An arginine stands out from the first helix of bacterial XerC, a site-specific tyrosine recombinase, placing a positive charge right beside a stretch of alanines, leucines and isoleucines. That mixed surface is the target for a 63-residue minibinder. The structures here are computed, so read every effect on binding as a prediction rather than a measurement.

The target sequence: MKIGNEALVIARHIADFLNTYAPSQKTASMHTLKSYQTSLALYISFLEAIKGITQTSLNRKCFERPFVEEWLGWLAAIRGCRPETCNNRLASLRVFLKYLGSRDIQFLYLFNDACSIDRRKYQKKKVEGLSRDAVAGRSRASNTI

The starting binder: MSELEELLEFLRAMYPRARERLRRDRAREGDGGPDARERRENNRATFTLVRFLFFILAAELQQ

Here is the predicted structure of the unmutated complex.
């Protein structure tokens, strides 16, 4: 079975992003570049292992909001990623999707889809607890949490 | 196609480095500590990414 044109386009953009675009950015660092690489690697692993996506079935629907939401759930439940890490992985995916949309306007909606996803609520509960501790915990009375 | 060939060389270079890092991490740690396990799992995902992209791009070149 032959590789579809869209799978080729997407694969080429991922490789261009990692090899050329991301390293050329003023904010690039070794840590940032590794974060982009790891996040995309985890995304492709999810597509293959959980969604059964192959080299012949890769297309833009693989990056739409329902898949991205499932991926974040997989990161949390199966890979054990903490909420902050999940949010950082999503941020890395968004950087790629923004790049993809800048190279081909037909894909730009994928970036908008990813940006509409709420941050992990588990982190919000933890931040809310820290806020209460920050108000009262600056008094140092309740840091047993 | 020189651009495609450059991307394939990039992916080809990533693969041996990721494999060697994974082998080195296993030999160095020797255990299942949380940070070491996460590094190995992330390196394994990198192998998957490289293999996935390489097959797609190499198939285009071979047409």

The arginine is the target's Arg12, and both binder helices reach it. The first follows a fairly polar strip that includes the target's Asp16 and Asn19, while the second lies over its Ala11, Ile14, Ala41 and Ile44. Each mutant makes one swap in the template, the best design so far.

L49N makes the binder far less likely to bind, by the model. Leu49, on the second helix, rests against the target's Ala41 and Ile44, and with asparagine there the binder has no reliable placement. A polar amide probably cannot make up for the water it sheds on entering this greasy patch.

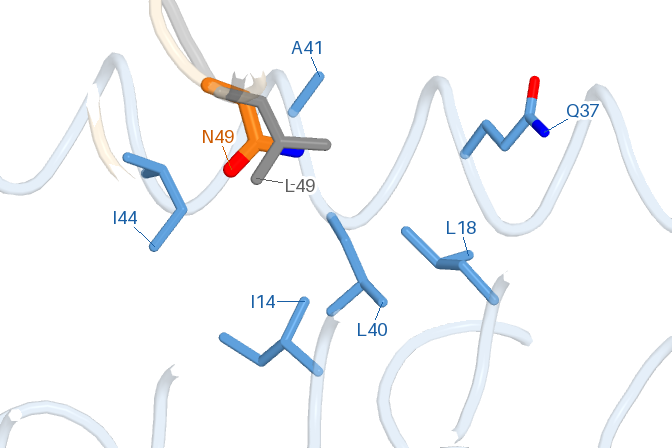
L49N, with the old side chain in gray, the new one in orange and target residues, including Ala41 and Ile44, in blue. Throughout, dashed lines are the polar contacts of just the one model drawn; some don't hold up in repeat predictions, and the text doesn't count them.

L7D improves predicted binding and becomes the template. Like leucine, the first-helix aspartate touches the target's Ala15 and Asp16, but it also hydrogen-bonds to Asn19, and the binder's Leu4 now meets the target's Arg12. These gains seem to outweigh placing a negative charge near Asp16.

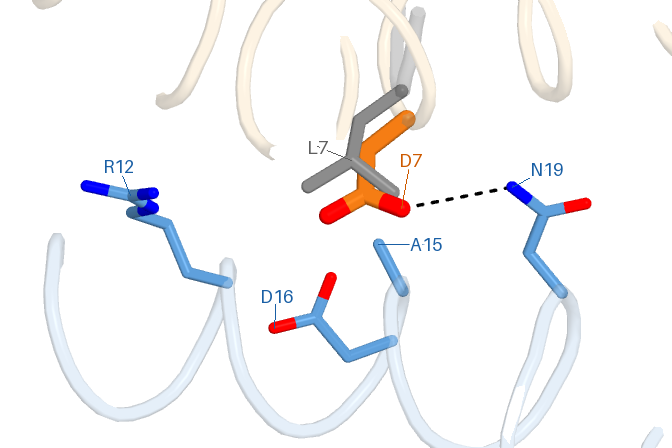
L7D beside the target's Arg12, Ala15, Asp16 and Asn19.

With R21G, predicted binding is essentially unchanged, so Arg21 stays. This first-helix arginine sits near the target's Lys34, another positive charge, whereas glycine makes no lasting contact. Any relief from repulsion may be offset by glycine's tendency to loosen a helix.

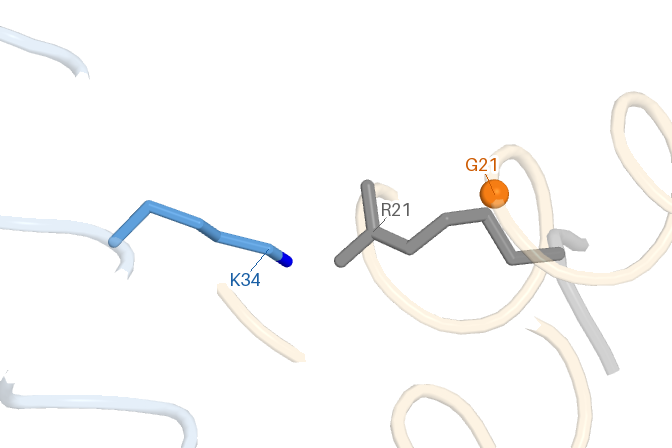
R21G and the target's Lys34.

The D7Y mutant underperforms in silico. Tyrosine still lies against the target's Ala15 and Asp16 and hydrogen-bonds to the latter, but the bond to Asn19 goes, as does the contact between binder Leu4 and target Arg12. The shorter aspartate appears to fit better despite its charge.

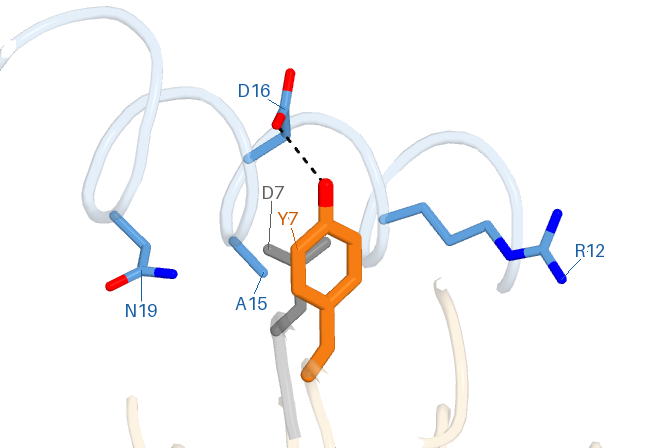
D7Y with the target's Ala15, Asp16 and Asn19.

F55W leaves the design about as likely to bind, by the model, and is not kept. Late in the second helix, either ring reaches the target's Gln55, with tryptophan trading the target's Ile3 for Met1. The binder's Asp7 also loses its hydrogen bond to Asn19, which suggests that this bond is not decisive alone.

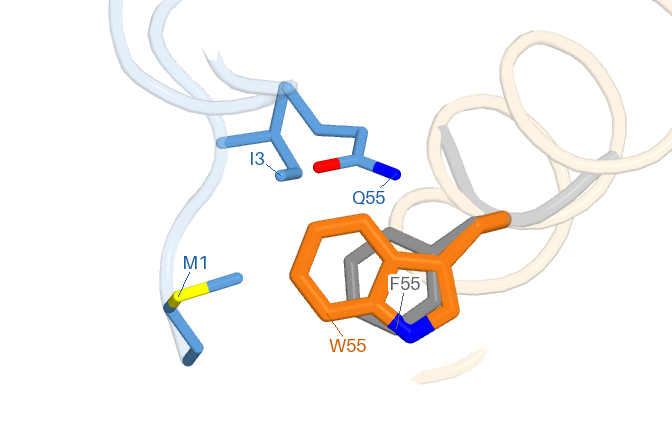
F55W near the target's Met1, Ile3 and Gln55.

After A45Y, predicted binding is sharply reduced. Ala45 sits where the second helix passes over the target's Ala41 and Leu42, and the tyrosine mutant yields no convincing complex. There is probably room for a methyl group here but not for an aromatic ring.

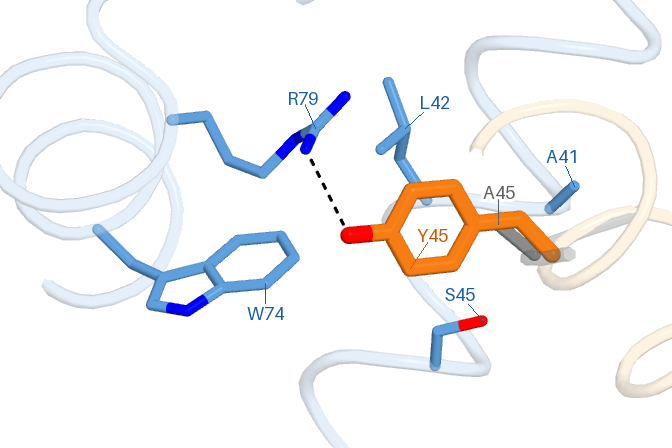
A45Y facing the target's Ala41, Leu42 and Ser45.

L4I is less likely to bind than the template, by the model. Both isomers touch the target's Arg12 from the start of the first helix, so the contacts do not explain the difference.

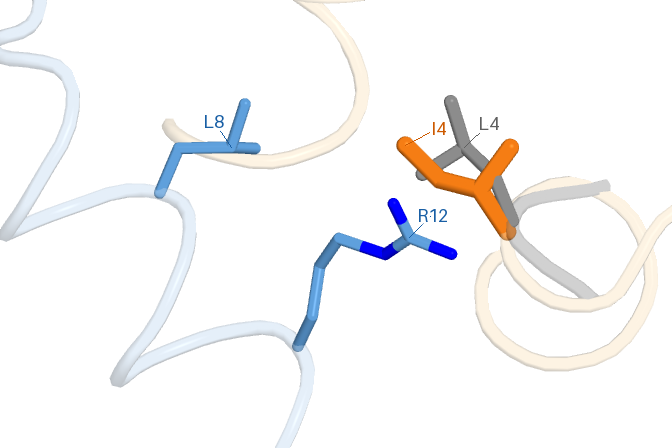
L4I by the target's Leu8 and Arg12, with the old binder laid onto the new pose.

E3L performs on a par with the template in silico and is set aside. The binder's Glu3, originally paired with the target's Arg12, now lies near the negatively charged Asp16. Leucine removes that like-charge pairing but only grazes Arg12, so shedding the charge is apparently not enough.

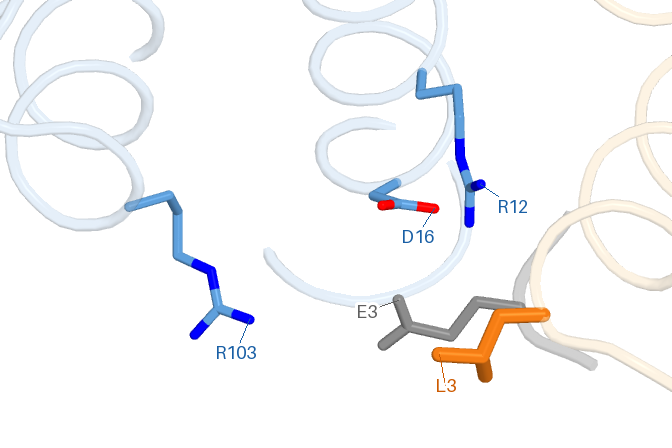
E3L among the target's Arg12, Asp16 and Arg103.

Swapping in glutamine with E38Q makes no real difference to predicted binding, and Glu38 remains. This second-helix glutamate just brushes the target's Arg79, and glutamine just brushes its Cys81. Neither seems engaged enough to matter.

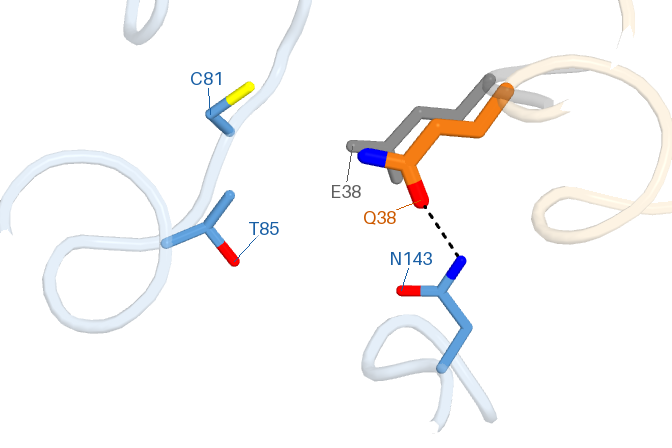
E38Q with the target's Cys81, Thr85 and Asn143.

L53E underperforms badly in silico. Leu53 nestles against the target's Ala11 and Ile14 from the second helix, and with glutamate the model cannot settle on a bound arrangement. The likely cause is the cost of burying a charge among nonpolar side chains.

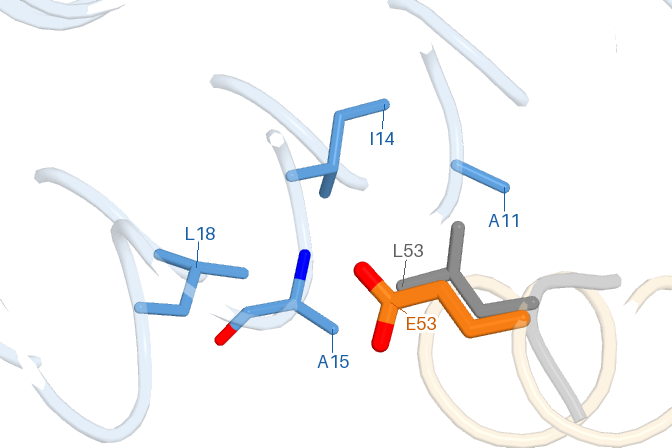
L53E opposite the target's Ala11, Ile14, Ala15 and Leu18.

E3Q is more likely to bind, by the model, and joins L7D in the template. Glutamine drops the negative charge near the target's Asp16 and hydrogen-bonds to its Thr20. Since leucine also removes the charge without helping, the benefit plausibly comes from being both neutral and able to form hydrogen bonds.

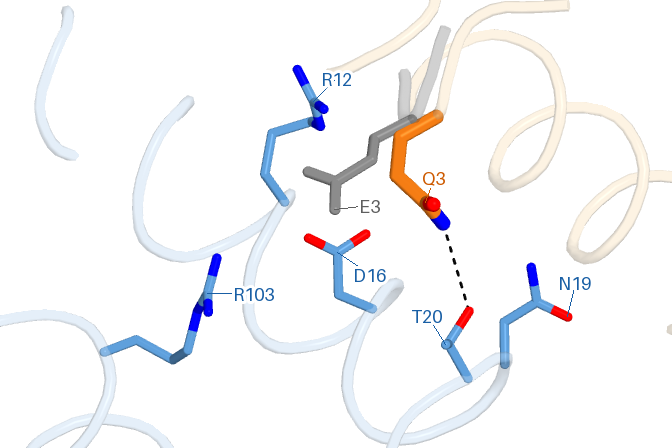
E3Q near the target's Asp16, Asn19 and Thr20.

With L57F, predicted binding is reduced. Leucine at this second-helix position meets the target's Ala11 and Arg12, and phenylalanine adds Leu8 and Ala15. The binder's Asp7 gains a salt bridge to Arg12 but leaves Ala15 and Asp16, while its Gln3 gives up the bond to Thr20. The larger ring may buy its extra contacts by displacing the first helix.

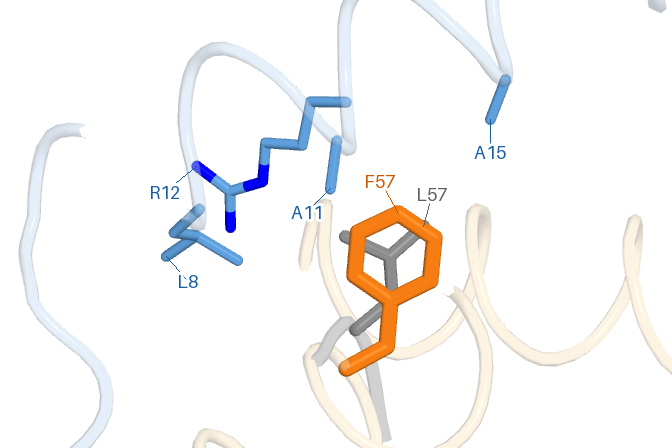
L57F against the target's Leu8, Ala11, Arg12 and Ala15.

F52M outperforms the template in silico and is carried forward. Methionine keeps phenylalanine's contacts with the target's Ile44 and Thr54 but lets go of Gln55. One turn along the second helix, the binder's Ile56 picks up the target's Ile3. A flexible side chain perhaps lets this end of the helix settle more comfortably.

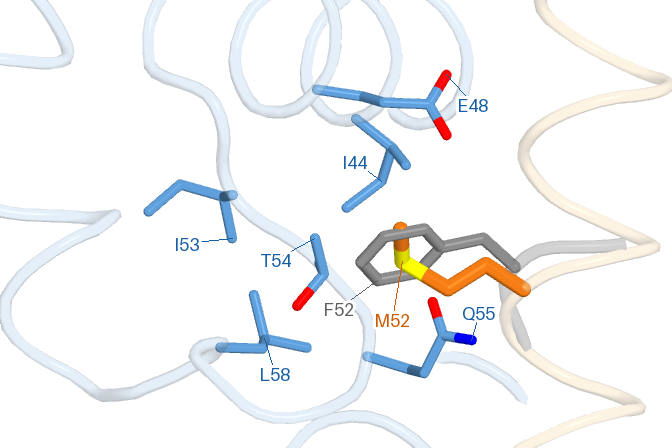
F52M beside the target's Ile44, Thr54 and Gln55.

D25S makes binding less likely, by the model. Neither residue at this first-helix position holds on to the target, though the binder's Met52 loses touch with the target's Thr54. The cause is unclear and may lie within the binder's own fold.

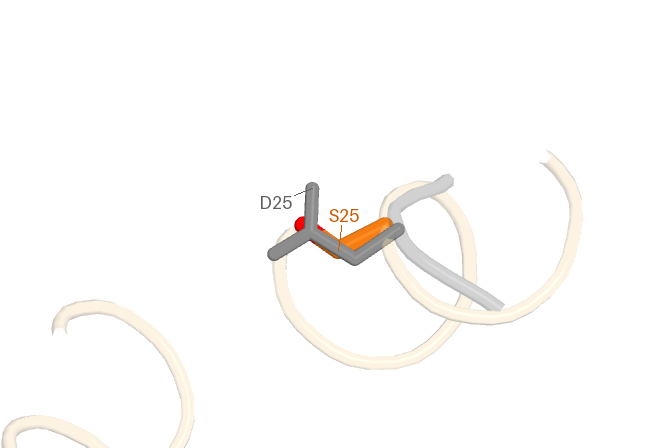
D25S, with no target residue close enough to draw.

For L53I, predicted binding is reduced. Isoleucine still meets the target's Ala11 and Ile14, but the binder's Phe55 and Ile56 both lose the target's Ile3, and Phe55 also loses Gln55. A salt bridge from binder Arg51 to target Glu48 does not make up the difference. Branching next to the backbone may shift how the helix sits, implying that shape matters here along with hydrophobicity.

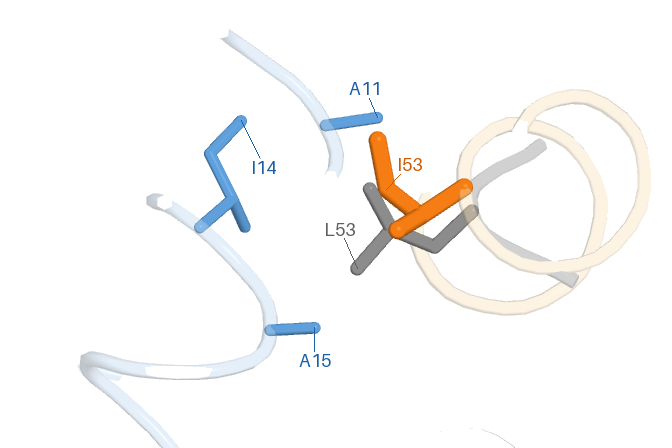
L53I facing the target's Ala11, Ile14 and Ala15.

E60F comes out about level in silico, so the template keeps Glu60. Near the end of the second helix, phenylalanine retains contact with the target's Leu8 but forfeits glutamate's salt bridge to Arg12. A bridge appears between binder Arg51 and target Glu48, possibly balancing the loss.

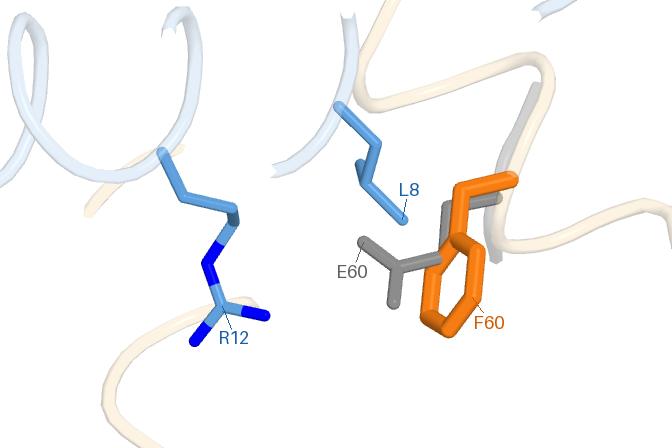
E60F with the target's Leu8 and Arg12.

The F10H mutant is much less likely to bind, by the model. Phe10, on the first helix, covers the target's Leu18 and Asn19. Histidine keeps only Asn19, and the binder's Asp7 loses its hydrogen bond to that residue. The smaller, more polar ring is probably a poor partner for Leu18.

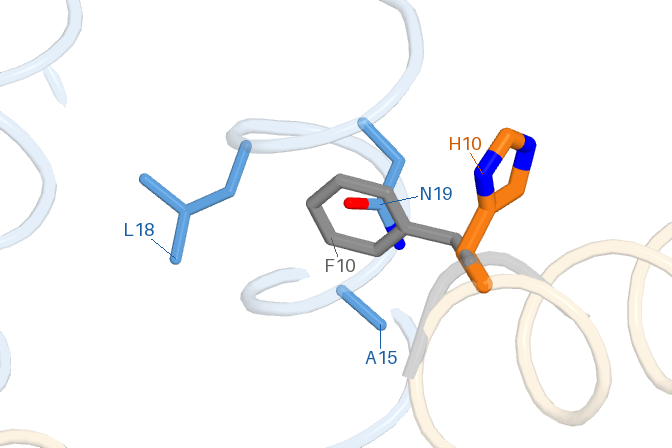
F10H next to the target's Ala15, Leu18 and Asn19.

The best design overall combines E3Q, L7D and F52M. Its interface is modeled with confidence, and its predicted binding is greatly improved over the start.

The final binder: MSQLEEDLEFLRAMYPRARERLRRDRAREGDGGPDARERRENNRATFTLVRMLFFILAAELQQ

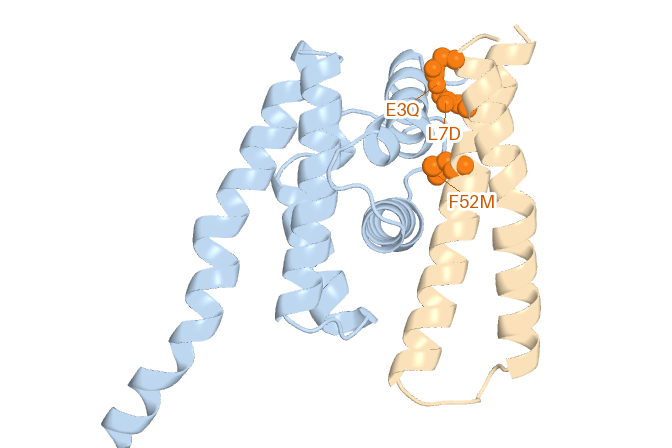
The final complex, with the target in pale blue, the binder in pale orange and the side chains changed by E3Q, L7D and F52M as orange spheres.

For this face of XerC, the predictions favor a closely fitted nonpolar center. That means binder Leu49 against the target's Ala41 and Ile44, Leu53 against its Ala11 and Ile14, Phe10 over its Leu18, and a small Ala45 beside its Ala41 and Leu42. Nearby on the binder, methionine is preferred to phenylalanine at position 52, and leucine to phenylalanine at 57. Along the target's polar strip of Asp16, Asn19 and Thr20, they favor modestly sized hydrogen-bonding partners, namely glutamine at binder position 3 and aspartate at 7.

Binder positions 21, 38, 55 and 60 tolerate the swaps tried, while Asp25 fares better than serine and the leucines at 4 and 53 fare better than isoleucine. Above all, the predictions argue against bulk at position 45 and against polar or charged side chains at 10, 49 and 53.